Mutating a nanobody against a HicB-like antitoxin

The starting design is a 118-residue nanobody (VHH) that sits against a helix and a neighbouring strand of a HicB-like antitoxin domain-containing protein from Bacteroidota. All structures and binding outcomes here come from a prediction model, not from measurement. Numbering runs sequentially along each chain and follows no antibody scheme.

Target: MTITAIIEQGEDGWLVGQLKEFPAVIDQGKTVEELKQNLLAGLQFYLEVQADLTTQEYAGRTYTQESLVA

Starting design: QVKLEESGGGLVQAGGSLRLSCAASGRDFSDFNVGWFRQTPGKERELVAAIFRAGYGTHYADSVKGRFTISRDNAKSTVYLQMNSLKPEDTAVYYCAAVDAAENKRYWGPGTQVTVSS

Folding the sequences together gives this model.
Amino acid sequence: MTITAIIEQGEDGWLVGQLKEFPAVIDQGKTVEELKQNLLAGLQFYLEVQADLTTQEYAGRTYTQESLVA
Amino acid sequence: QVKLEESGGGLVQAGGSLRLSCAASGRDFSDFNVGWFRQTPGKERELVAAIFRAGYGTHYADSVKGRFTISRDNAKSTVYLQMNSLKPEDTAVYYCAAVDAAENKRYWGPGTQVTVSS
């Protein structure tokens, strides 16, 4: 649905942001546009990391995978 | 645009330590989210550790928690993987991967072999 950035003023003109729906995703930028791009890239990386870690929990087990697409 | 090169692999006895380096050229590594991955023959590449570009978050596979530490030195454009208390099951080719936050592009190094003898 909607992903929300909570943004604060940081040091030396930097903005710091955290995703409300994914609080482990935190980044910074000089502008709101840059910060949003950094947060979106961070979210994609975080989701890929978590997907890999989840798959590793199934090492040595029999399973199948199916994609869910809206 | 970005070239990654892993180093520090080799042969080590179980219980030993190695420190892997992933050096970047062409661009400032501070722009990249970075992961260490490993692959054994016949298996898919798996994540070992990840560090985010702002340096705020690290993540580890359960199999390496407490033994491996990922860190970064942006001044040297290098990410490290300190591997302690190595086990034979840690034997693999280790790869670093960097994801460019601005372009959402992924870059891989050629890999370095780690072999842990029992």

The binder's N33, A50, F52 and V99 gather around target F45 on the helix, while binder H59 lies against target Y46 and V49. Farther along, the framework's L47 touches target V49, D52 and L53. At the strand, CDR2's Y56 rests on target I26 and its R53 forms a salt bridge with target D27. In CDR3, N104 hydrogen-bonds to target Q44 and R106 pairs with target E48.

Each candidate is made from the best design so far, called the reference, and compared with it. Mutations are always in the binder.

1. What does A54F, in CDR2, do to the starting design? Result: The candidate is a poorer predicted binder. Alanine only grazes target D27, and with phenylalanine the model cannot place the binder reliably. A rigid ring may fit badly beside the strand.

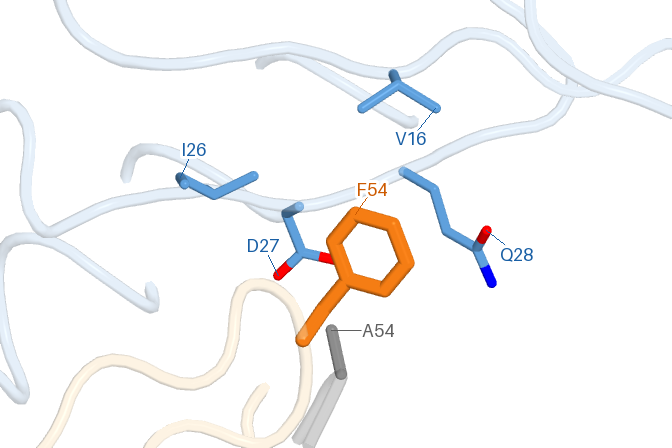
A54F near target I26, D27 and Q28, with the old side chain gray, the new one orange and target residues blue. The close-ups each come from a single predicted structure, whose polar contacts are dashed; some don't hold up in repeat predictions, and the text doesn't count them.

2. How does N104F, in CDR3, compare? Result: It is about as likely to bind, by the model, so the reference stays. A hydrogen bond to target Q44 gives way to nonpolar contact with target A41, apparently an even trade.

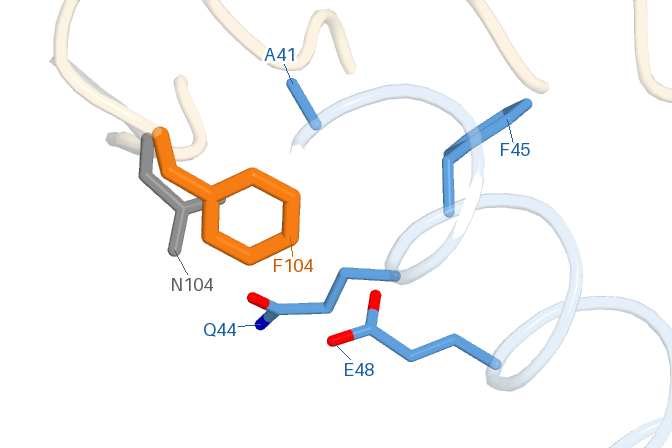
N104F with target A41, Q44, F45 and E48.

3. What about the more flexible side chain of N104M? Result: Predicted binding is again essentially unchanged, and N104 stays. Methionine touches target L40 and A41 in place of the bond to Q44. This site seems to accept quite different side chains without preferring any.

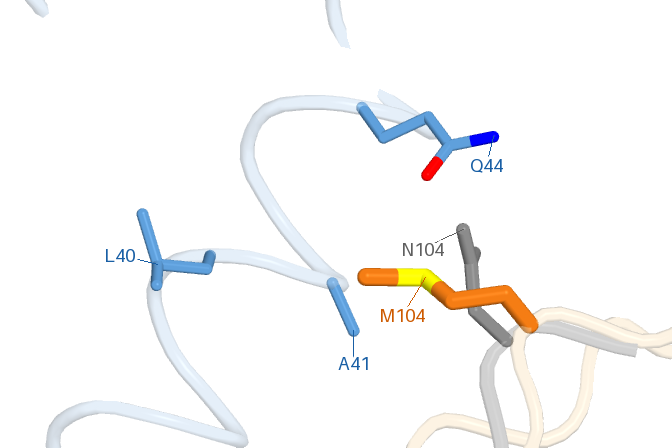
N104M with target L40, A41 and Q44.

4. What follows from I51L, in CDR2? Result: By the model, the candidate is less likely to bind. Isoleucine hardly reaches target F45, yet its isomer leaves the binding position uncertain. Target contacts do not explain this, though the residue may support the loop's shape.

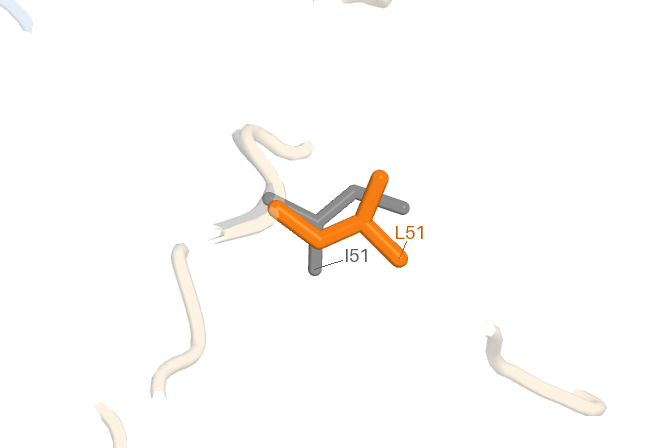
Close-up of I51L, with no target residue near enough to draw.

5. How does G35S, in CDR1, fare? Result: It is a better predicted binder and becomes the reference. Both residues only brush target F45. Elsewhere, binder L47 loses its backbone hydrogen bond to target D52, and binder V99 loses its packing on target F45. The contacts thus leave the gain unexplained; serine may steady the nanobody itself.

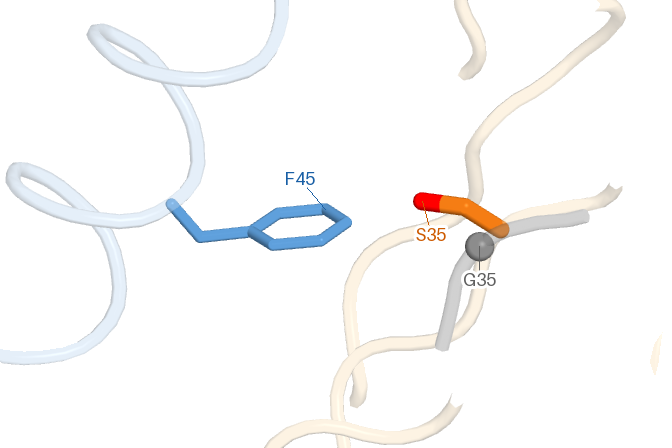
G35S beside target F45.

6. What happens with N33P/S35G/A102R, spanning CDR1 and CDR3? Result: The candidate is far less likely to bind, by the model. N33 lay against target F45, S35 grazed it and A102 had no consistent contact. Now no dependable pose emerges. Proline restricts the backbone and S35G undoes the earlier gain, but the loss cannot be divided among the three mutations.

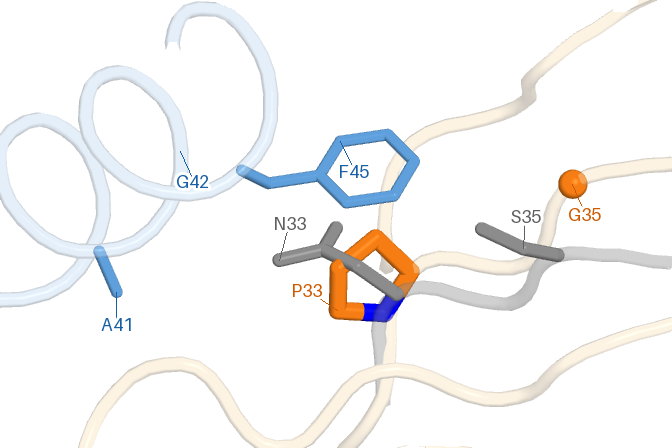
N33P and S35G with target A41, G42 and F45.

7. How does N33I/F52L/A101Y, which alters all three CDRs, compare? Result: This is a far poorer predicted binder. Previously N33 touched target F45, F52 covered target G42, F45 and Y46, and A101 just reached target A41. The mutant has no settled position. Losing the ring at 52 is a plausible cause, although this candidate does not isolate it.

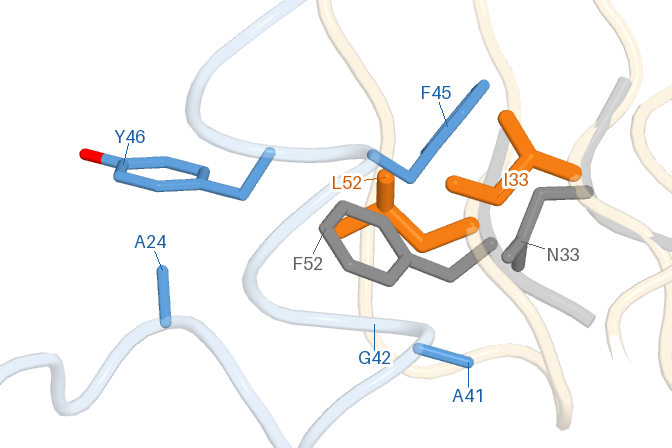
F52L and N33I, laid onto the earlier design's pose, with target A24, A41, G42, F45 and Y46.

8. What does F52H do alone? Result: The model finds it far less likely to bind. Phenylalanine fits against target F45 and Y46 and over G42, where the absence of a side chain leaves room on the helix. Histidine gives no reliable pose, suggesting that a smaller, polar ring cannot satisfy this hydrophobic patch.

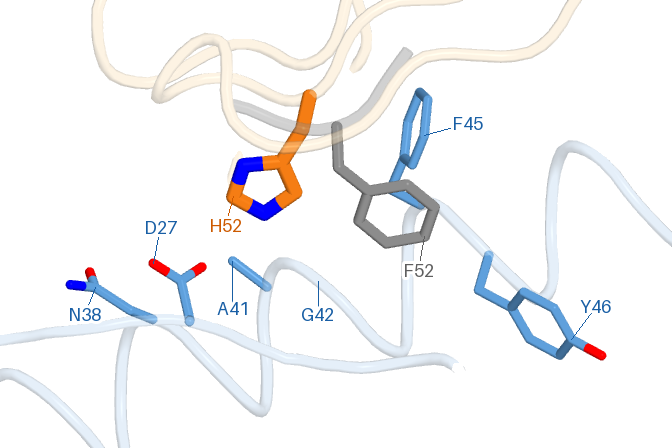
F52H with target N38, G42, F45 and Y46.

9. What is the effect of R53T, in CDR2? Result: It makes a poorer predicted binder. Arginine lies against target D27 and forms a salt bridge with it, whereas threonine offers only a hydrogen bond. Binder A54 and Y56 gain contacts with target Q28, but these apparently do not compensate for the lost charge pair.

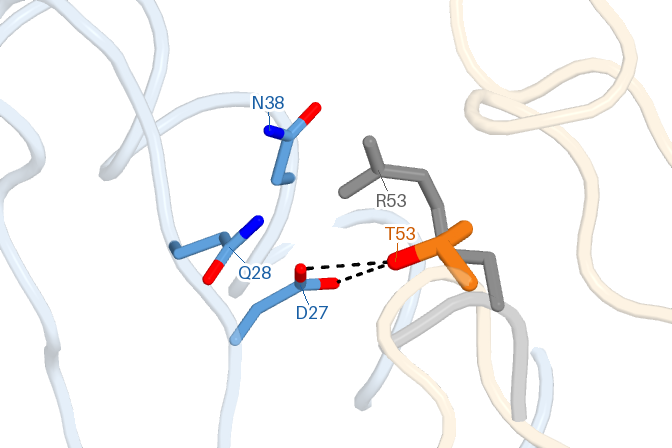
R53T with target D27, Q28 and N38.

10. How does A50V, at the start of CDR2, fare? Result: The candidate is far less likely to bind, by the model. Alanine's methyl group nestles against target F45 and V49, and with valine the pose becomes uncertain. There is probably no room for two more carbons.

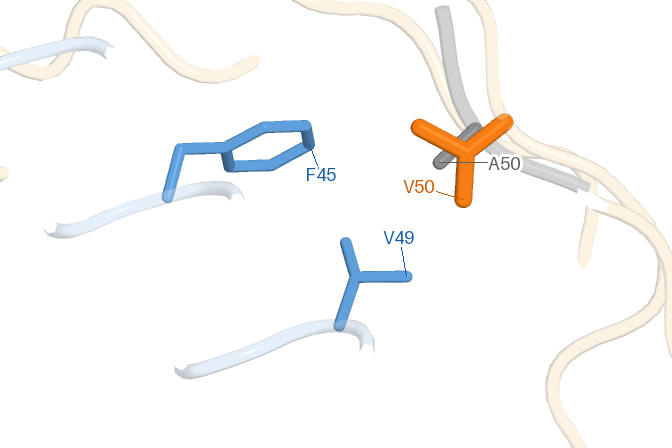
A50V with target F45 and V49.

11. What does N33W do in CDR1? Result: It is a poorer predicted binder. Asparagine rests on target F45, but the tryptophan version cannot be placed with confidence. The large double ring may crowd the neighbouring side chains.

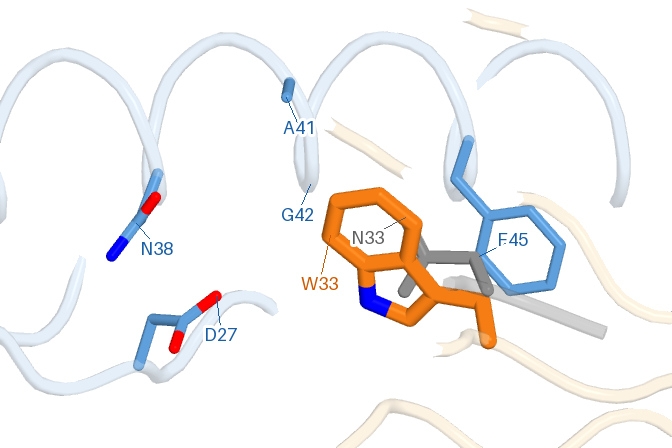
N33W with target N38, A41, G42 and F45.

12. And I51Y? Result: By the model, binding is less likely. Tyrosine, like isoleucine, scarcely meets target F45, and binder V99 even regains its contact there. As with I51L, the cost may arise within the nanobody, since the interface does not account for it.

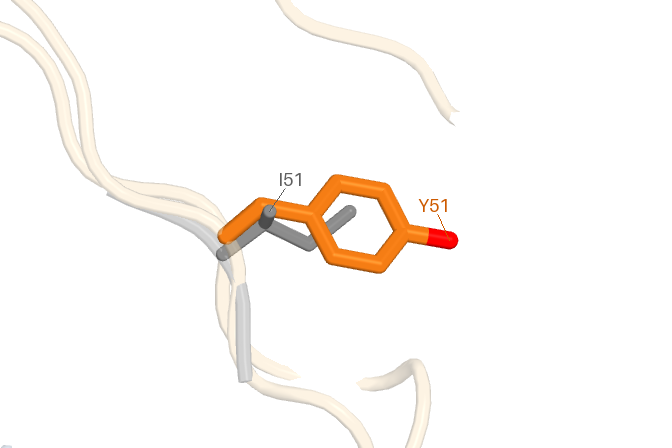
Close-up of I51Y, with no target residue near enough to draw.

13. What comes of H59M, in CDR2? Result: The candidate is a far better predicted binder and takes over as the reference. Histidine touches target Y46 and V49 and, in the outgoing reference, hydrogen-bonds to target Q50. Methionine gives up that bond and packs against all three, while binder F52 gains contact with target A24 and V25. A flexible, nonpolar chain probably follows this largely hydrophobic surface better than a polar ring.

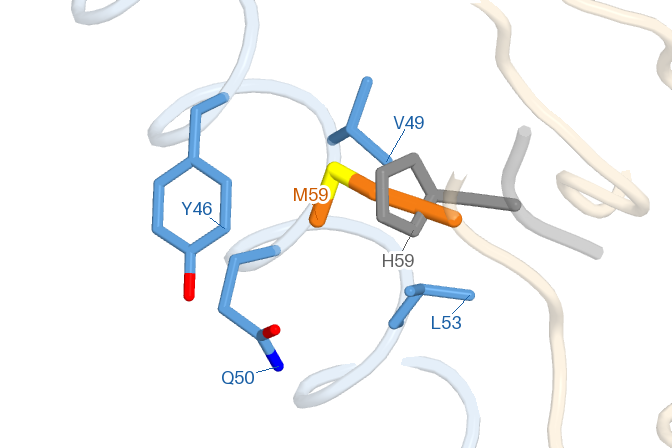
H59M with target Y46, V49, Q50 and L53.

14. How does A54L compare? Result: It is more likely to bind, by the model, and is carried forward. Alanine only skims target I26 and D27, whereas leucine lies against target D27 and Q28. Even polar residues have carbon atoms to pack on, and leucine seems to reach them without the rigid bulk of phenylalanine.

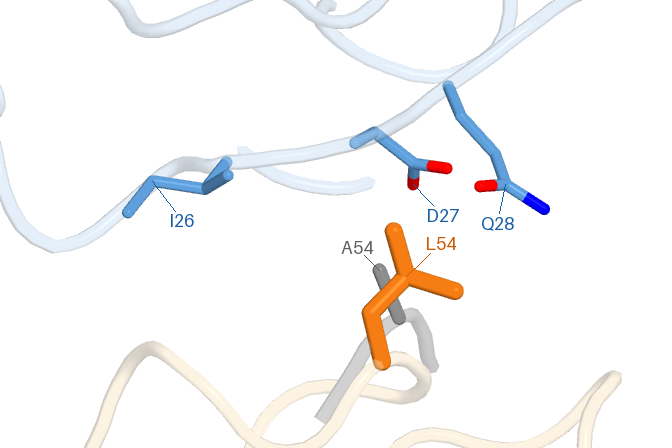
A54L with target I26, D27 and Q28.

15. What does L54S do at the same site? Result: The candidate is a poorer predicted binder. Serine hydrogen-bonds to the backbone of target I26 but gives up leucine's contacts with target D27 and Q28. Covering the strand appears to be worth more than that bond.

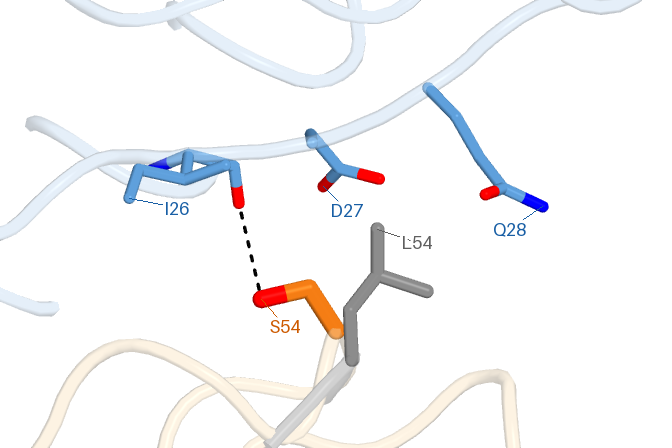
L54S with target I26, D27 and Q28.

16. What happens with N33H/G57S/N104G, one mutation in each CDR? Result: The model rates it more likely to bind, making it the reference. H33 keeps the contact with target F45. Where G57 barely reached target A24, S57 rests on it and hydrogen-bonds to its backbone. G104 drops the bond to target Q44 and makes no steady contact. Binder L47 also loses its packing on target D52, and binder F52 on target A24. The new serine bond may help, but the gain belongs to the three mutations together.

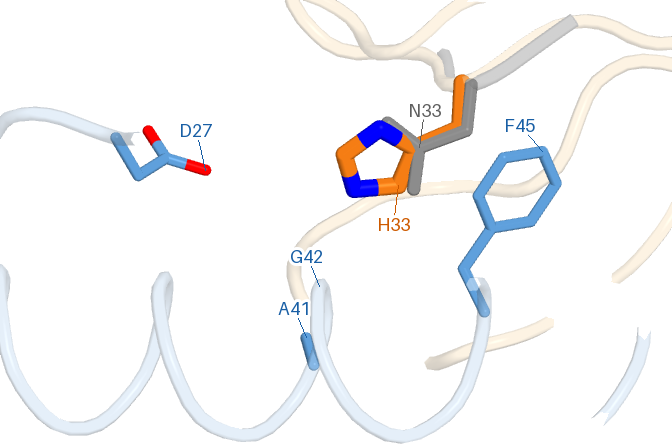
N33H with target D27, A41, G42 and F45.

17. How does L54Y fare? Result: It is a poorer predicted binder, so leucine stays. Tyrosine touches the same target residues, D27 and Q28, but binder F52 loses contact with target G42. The ring may nudge CDR2 out of place, which would also fit the A54F result.

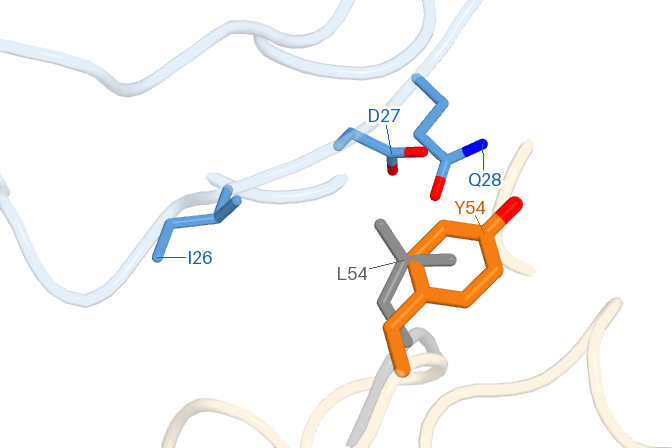
L54Y with target I26, D27 and Q28.

The best design overall is candidate 16, which carries N33H/G35S/A54L/G57S/H59M/N104G. It is a far better predicted binder than the start, and its interface is modelled with confidence.

Final design: QVKLEESGGGLVQAGGSLRLSCAASGRDFSDFHVSWFRQTPGKERELVAAIFRLGYSTMYADSVKGRFTISRDNAKSTVYLQMNSLKPEDTAVYYCAAVDAAEGKRYWGPGTQVTVSS

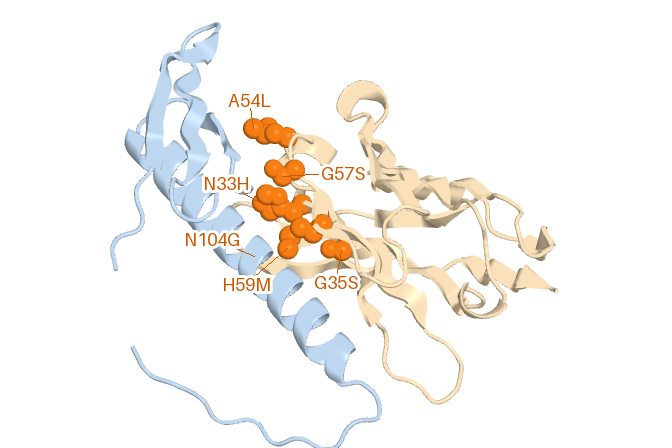
The whole final complex, with the target pale blue, the binder pale orange and side chains that differ from the start as orange spheres.

The predictions favor a close, nonpolar fit to the target's helical patch of G42, F45, Y46 and V49. On the binder, that means phenylalanine at 52, a small alanine at 50 and a flexible methionine at 59, the largest predicted gain. Along the target's A24 to Q28, they favor arginine at 53 to pair with D27 and a medium-sized aliphatic leucine at 54. Serine at 57 and histidine at 33 have support only as part of a combination. Serine at 35 and isoleucine at 51 are preferred despite little target contact, while position 104 appears tolerant. Binder L47, Y56 and R106 also contact the target, but were never varied.

The predictions argue against added bulk at 50, a polar ring at 52, loss of the charge at 53, tryptophan at 33, and either aromatic or very small residues at 54.